# Reading an antibody interface on a Moorella DUF6431 domain

A histidine sits between a lysine and a glycine on one strand of our target, a DUF6431 domain-containing protein from Moorella. Its ring offers both a packing surface and hydrogen bonds. What should an antibody place around it? All structures and binding effects here are computed, and none is measured.

Target sequence: MQLIFYTTVSPEEYCRQGKNFPFPKLDYCPNCRIKVPPQKHGFFDRNAITADFSGRILIRRYYCQYCHTTFSYLPSFCLPHFQYWLE

Starting antibody Fv: VH: EVQLVESGGGLVKPGGSLRLSCAASGFTVDDYYMHWVRQAPGKGLEWVSSILKYDDDTYYADSVKGRFTISRDNSGNSLFLQMNSLRVEDTAVYYCARINDRRDSSGHYEYFDNWGQGTLVTVSS VL: QSVLTQTPSASGTPGQRVTISCSGSRSNIGYSGAYWFQQFPGAAPQLLIYRDDKRPSGVPARFSGSKSDTSASLAISGLRSEDEAHYYCAAWDGSRNALVFGGGTKVTVL

The two are predicted to dock like this:
Amino acid sequence: MQLIFYTTVSPEEYCRQGKNFPFPKLDYCPNCRIKVPPQKHGFFDRNAITADFSGRILIRRYYCQYCHTTFSYLPSFCLPHFQYWLE
Amino acid sequence: EVQLVESGGGLVKPGGSLRLSCAASGFTVDDYYMHWVRQAPGKGLEWVSSILKYDDDTYYADSVKGRFTISRDNSGNSLFLQMNSLRVEDTAVYYCARINDRRDSSGHYEYFDNWGQGTLVTVSS
Amino acid sequence: QSVLTQTPSASGTPGQRVTISCSGSRSNIGYSGAYWFQQFPGAAPQLLIYRDDKRPSGVPARFSGSKSDTSASLAISGLRSEDEAHYYCAAWDGSRNALVFGGGTKVTVL
């Protein structure tokens, strides 16, 4: 399941911060709405190609242990231009 | 074959330090949730610390926060527990564990575990 | 002072059914579900049941788990002498960000 967080941070700055990027916290599970924050579930990396950026970005993942759903937490600059992703 | 082998246990005085190691084979430690679980002689299991897969984020039991540090080294495929300011109540067998899910052939997740043999830490005068 | 509360002991004769209980809360068993570990003397623990009622590969079907709200049970059907061990319930506590264990149940085969 994909989630989007809004950010004004450039793709270049996002990549520079890597795993240290201050990802917005989740206060509840977006799928089942249980009021227990999903736990961090690592990262995966993907190629990102936009008009002004080409490089690899890290995508934060979360996991809800109640509904067993994994979430990919994408920065808003990925919409809708990620249709050029090669995986 | 998956194996976990703990080392670095021994006798230490209160206030001392030890570094436990867990050498992994058959898998990459960075890909999984890794745990330290301890057991005092004649007592039950006590969770000590966990480190998330792909991530340096760590969790600690309240009894060890600020004194113990979990880490991993991908070049040596090893998990570590740095134990500082040791107390008599830290005396236990320390287990390294992988407790995780994996995707089966049908795409469903199942849980599995792997444990080392344990290493004894004795804190006494 | 385990976060999860287990019965401290249980016993039975070969062939009997033995049930072990574990009591938790909405933030642990009610959140992650219940996990059960078996530990033989001198050995590391092994996962026996995950997510309330599921068995890892290689665990015999005579081991079964169940959950009701925030409490969990482990049942051993057709008790055998090799089932004499300690059994620990566990859960992830989403409010503590911690793996929590029960105090353990010693199962004795008479």

Numbering is sequential along each chain. Antibody residues carry HC (heavy chain) or LC (light chain); unlabelled residues, such as that histidine, H41, are the target's. Each trial is compared with the parent sequence, the best design so far.

## The light-chain edge

What does LC Y31R do in CDR-L1?

Result: It is predicted to weaken binding. The tyrosine lies against I34, V36, Q65 and Y66, while the arginine variant cannot be placed reliably. This partly hydrophobic patch probably suits a ring better than a flexible, charged side chain.

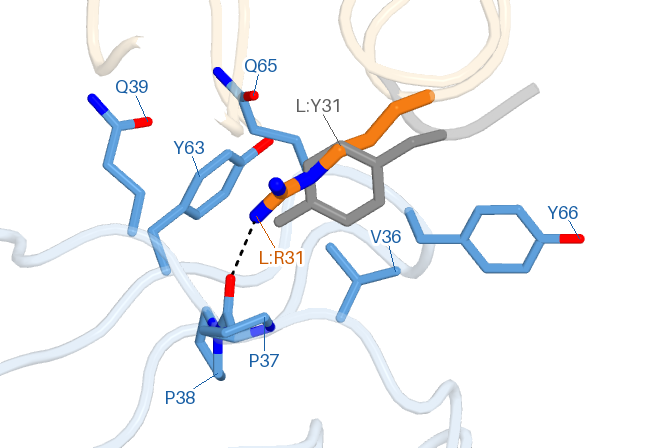
LC Y31R near V36, Q65 and Y66, with the old side chain gray, the new one orange and target residues blue. Dashes in these pictures mark polar contacts in a single prediction; the text follows the consensus of the predictions, so the two can differ.

## CDR-H2 and its neighbours

How does HC Y54H/D101E fare?

Result: It comes out ahead in the prediction and becomes the parent sequence. In CDR-H2, the tyrosine rested on G42 and hydrogen-bonded through its backbone to K19. The histidine covers G42 and F43 and bonds to the F43 backbone. In CDR-H3, the longer HC E101 just reaches H41. HC K53 gains a hydrogen bond to H41, while HC D55 loses its salt bridge to R60. Either mutation could account for the gain.

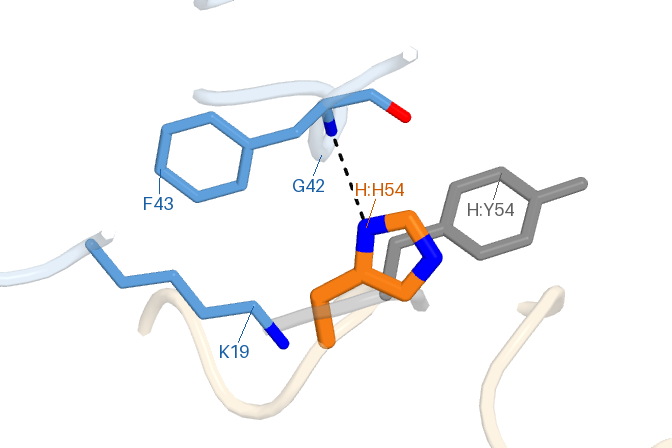
HC Y54H beside K19, G42 and F43.

What about HC K53A with LC S32G?

Result: Predicted binding weakens sharply, and no dependable pose emerges. The lysine packed against H41 and hydrogen-bonded to it, whereas the serine only grazed Q65 and H68. Losing the lysine looks the likelier cause, though glycine could also loosen CDR-L1.

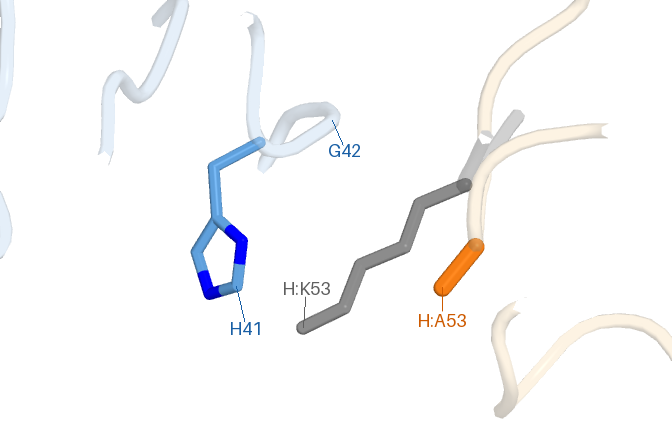
HC K53A beside H41 and G42.

Where does HC L52E/D55S take us?

Result: The pair is predicted to strengthen binding and is carried forward. The leucine lay against Q39 and K40. In a shifted pose, the glutamate hydrogen-bonds to the backbone of H41 and G42 and forms a salt bridge with R60. HC S55 rests on F43, where the aspartate had no steady contact, and HC D57 also pairs with R60. A carboxylate plausibly suits these backbone amides and positive charges, but neither mutation is tested alone.

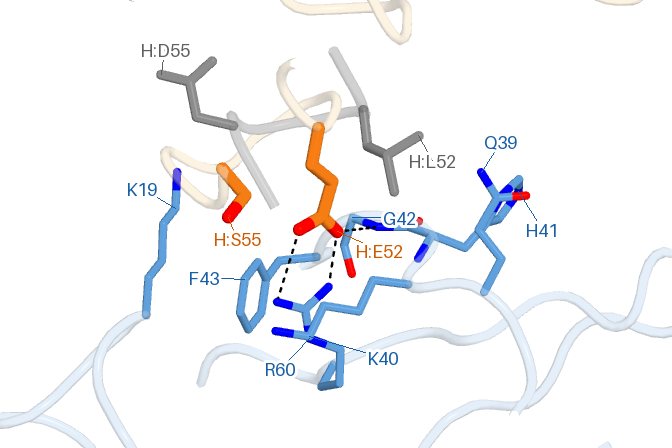
HC L52E/D55S near K40, H41, G42, F43 and R60.

## Around Q39, K40 and R60

What happens with HC Y33L and LC W92K together?

Result: The variant falls far behind in the prediction. HC Y33, in CDR-H1, packed on Q39 and hydrogen-bonded to the K40 backbone; LC W92, in CDR-L3, covered Q39 and Q65. With both rings gone, the model finds no convincing placement, and either loss could be responsible.

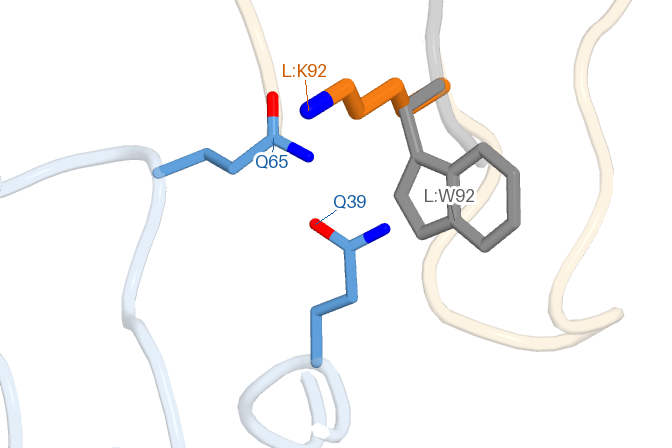
LC W92K near Q39 and Q65, with the variant laid onto the parent's pose.

And HC E52D/S55D?

Result: It is predicted to weaken binding greatly. HC D52 only brushes K40, losing the glutamate's backbone hydrogen bonds and salt bridge. HC D55 now pairs with R60, while HC D57 lets go of it. Aspartate may be too short at HC 52, although the second mutation could contribute.

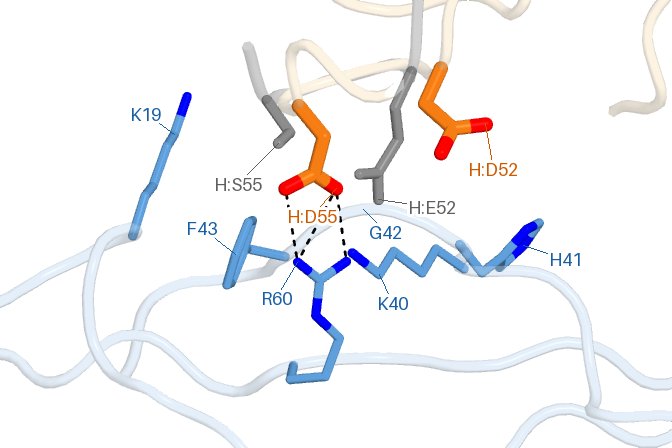
HC E52D/S55D near K40, H41, G42, F43 and R60.

## CDR-H3

Does HC E110T matter?

Result: Predicted binding is essentially unchanged, and the parent sequence stays. Neither side chain touches the target steadily. HC E101 picks up contact with Y63, to no evident benefit.

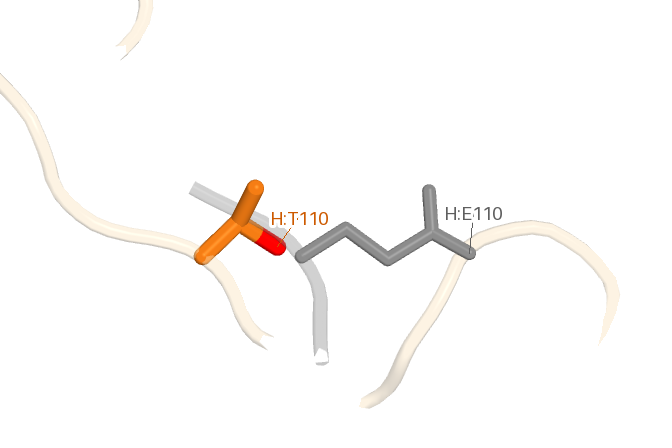
HC E110T, with no target residue close enough to draw.

## Across both chains

What follows from HC K53T/Y59Q with LC Y31I/W92N?

Result: This design comes out far behind in the prediction, without a trustworthy pose. HC Y59 only skimmed K40, but HC K53 held H41, LC Y31 covered V36, Q65 and Y66, and LC W92 lay on Q39 and Q65. Removing the lysine's like-charge proximity to R61 evidently does not compensate, and no single mutation can be blamed.

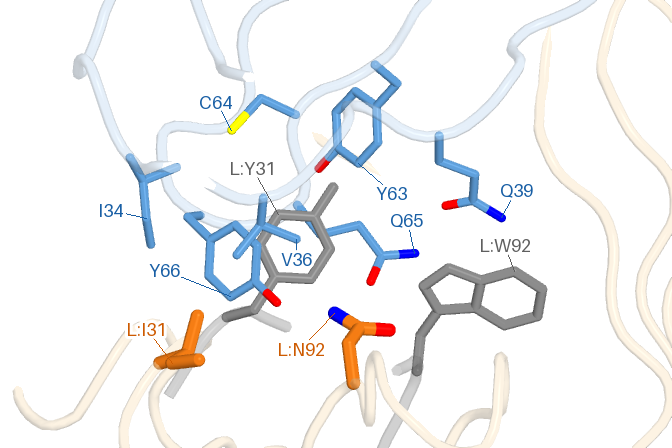
LC Y31I/W92N near I34, V36, Q39, Q65 and Y66.

## The heavy chain from Q39 to F43

How about HC Y33F/S55R?

Result: A large weakening of binding is predicted, and the pose becomes uncertain. Phenylalanine lacks the hydroxyl with which tyrosine can bond to the K40 backbone. Arginine replaces the small serine against F43 and brings positive charge near R60. Either could be costly.

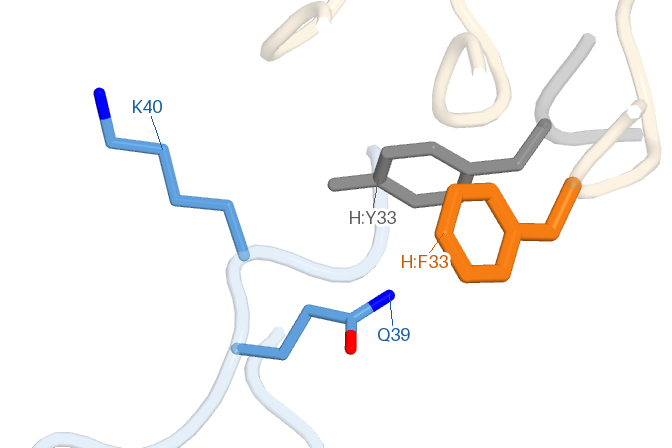
HC Y33F beside Q39 and K40.

What does HC D57Y do alone?

Result: It is predicted to weaken binding severely. The aspartate formed salt bridges with K40 and R60, which tyrosine cannot do, and the variant has no reliable pose. This basic patch appears to want an acid.

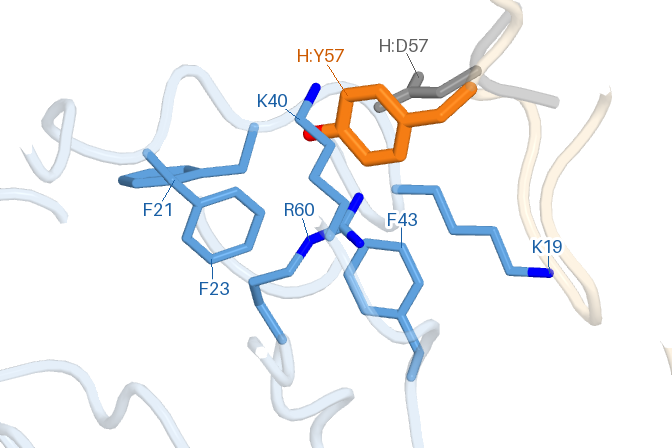
HC D57Y near K40, F43 and R60, with the variant laid onto the parent's pose.

And HC S55E alone?

Result: The prediction puts it far behind, with no settled pose. The serine fitted against F43. Glutamate may be too long here, or may crowd the acids at HC 52 and HC 57, so a nearby R60 does not justify every added negative charge.

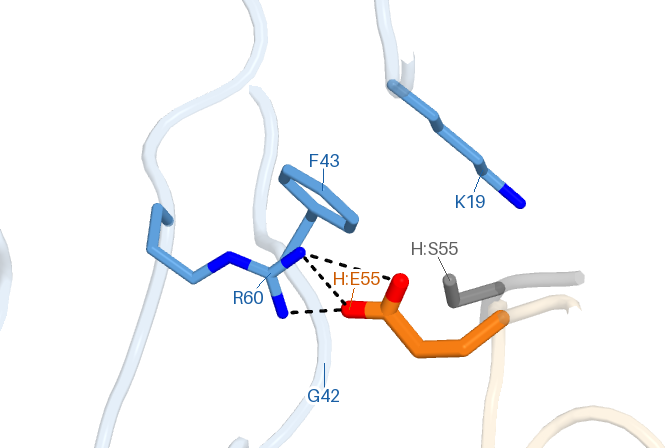
HC S55E near K19, G42, F43 and R60.

What if we pair HC Y33F with HC Y59R?

Result: Binding is predicted to weaken greatly, and the antibody cannot be positioned with confidence. The hydroxyl at HC 33 is missing again, which suggests that its bond to the K40 backbone matters. However, arginine replaces a tyrosine that grazed K40 and might repel that lysine.

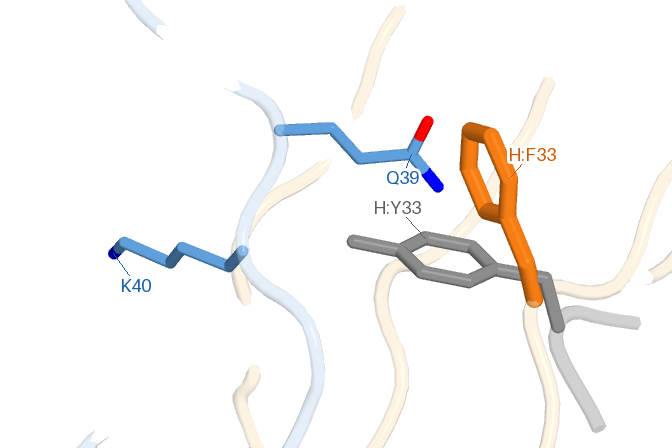
HC Y33F next to Q39 and K40.

## CDR-L3 and its heavy-chain partners

How does HC D57E/I99L/E110T with LC W92Y compare?

Result: It comes out ahead in the prediction and becomes the parent sequence. HC E57 keeps the salt bridge to K40 but not to R60. LC Y92 covers Q39 and Q65 as tryptophan did, and LC Y31 adds contact with I34. HC 99 and HC 110 make no steady contact before or after. The contacts do not clearly explain the gain.

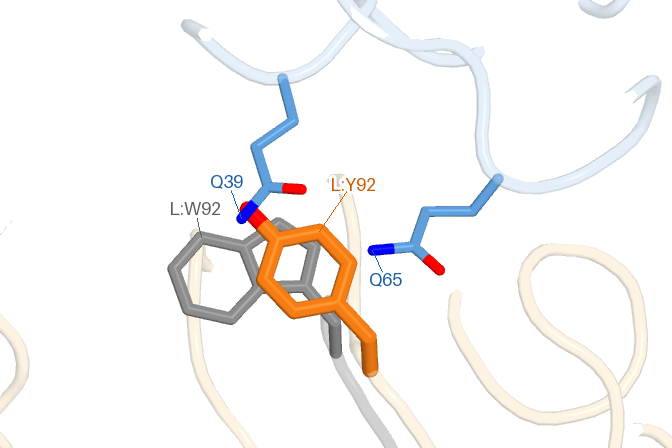
LC W92Y beside Q39 and Q65.

What about HC Y33L with LC Y92F?

Result: The pair is predicted to weaken binding by a wide margin. HC L33 loses the bond to the K40 backbone and scarcely reaches Q39, while LC F92 keeps Q65 but leaves Q39. The pose shifts, and HC E52 loses its backbone hydrogen bonds to H41 and G42. The tyrosines may together hold the strand in register.

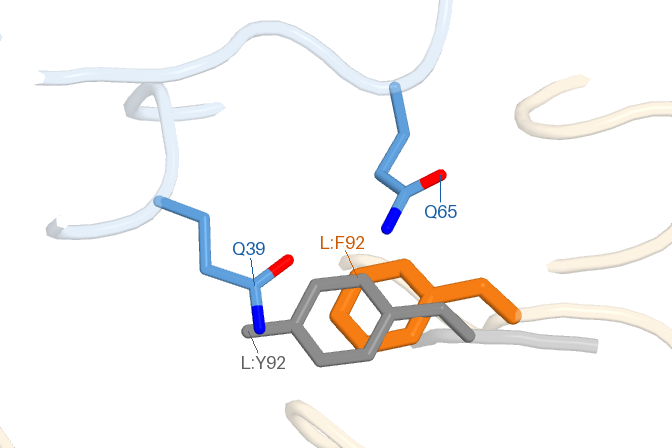
LC Y92F beside Q39 and Q65.

What does LC L99W do in CDR-L3?

Result: It is predicted to strengthen binding and is kept. The leucine had no steady contact, and the tryptophan only grazes Q65. Elsewhere, HC E101 gains a hydrogen bond to H41 and HC H108 settles against Y63, while LC Y31 loses a bond to the Q65 backbone. The larger ring may act indirectly, by repositioning CDR-H3.

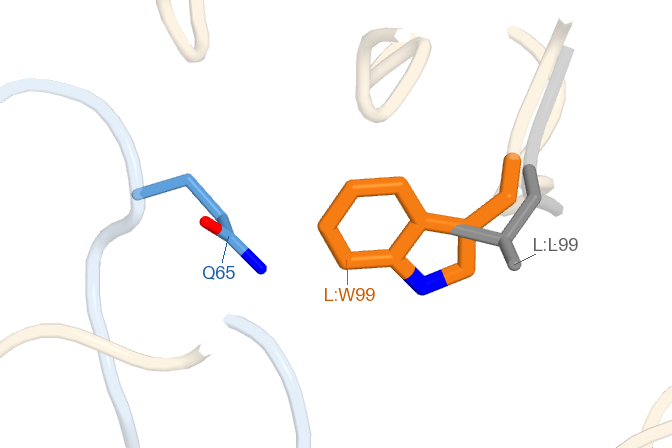
LC L99W near Q65.

## The whole interface

The best design carries HC L52E/Y54H/D55S/D57E/I99L/D101E/E110T and LC W92Y/L99W. It comes out far ahead of the start in the prediction, with a confidently modelled interface.

Its sequence: VH: EVQLVESGGGLVKPGGSLRLSCAASGFTVDDYYMHWVRQAPGKGLEWVSSIEKHSDETYYADSVKGRFTISRDNSGNSLFLQMNSLRVEDTAVYYCARLNERRDSSGHYTYFDNWGQGTLVTVSS VL: QSVLTQTPSASGTPGQRVTISCSGSRSNIGYSGAYWFQQFPGAAPQLLIYRDDKRPSGVPARFSGSKSDTSASLAISGLRSEDEAHYYCAAYDGSRNAWVFGGGTKVTVL

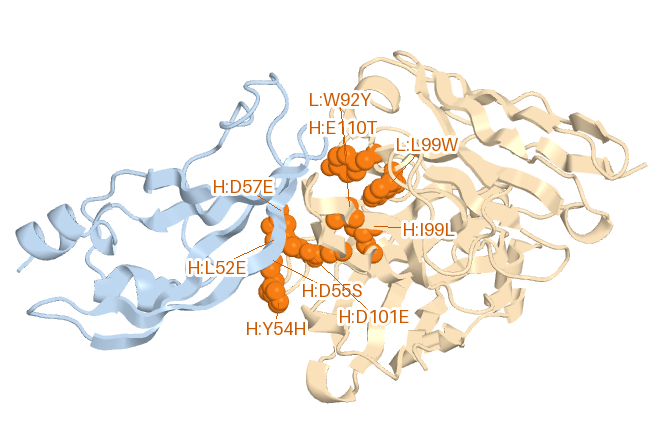
The final complex, with the target pale blue, the antibody pale orange and side chains that differ from the start as orange spheres.

So what does this target want? Along the strand from Q39 to F43, the predictions favor tyrosine at HC 33, glutamate at HC 52 to reach the backbone and R60, and an acid at HC 57 facing K40. The best design also holds H41 with HC K53 and HC E101, and meets F43 with HC H54 and a small HC S55, though several of these choices are tested only in combination.

Around Q65, the predictions favor tyrosine at LC 31, tyrosine or tryptophan at LC 92, and tryptophan at LC 99. HC H108 on Y63 and LC R51 on H68 complete the modelled interface.

The clearest things to avoid are arginine at LC 31, tyrosine at HC 57 and glutamate at HC 55. Replacing HC Y33 or HC K53, or shortening HC E52, also looks risky, since every variant that does so falls far behind in the prediction.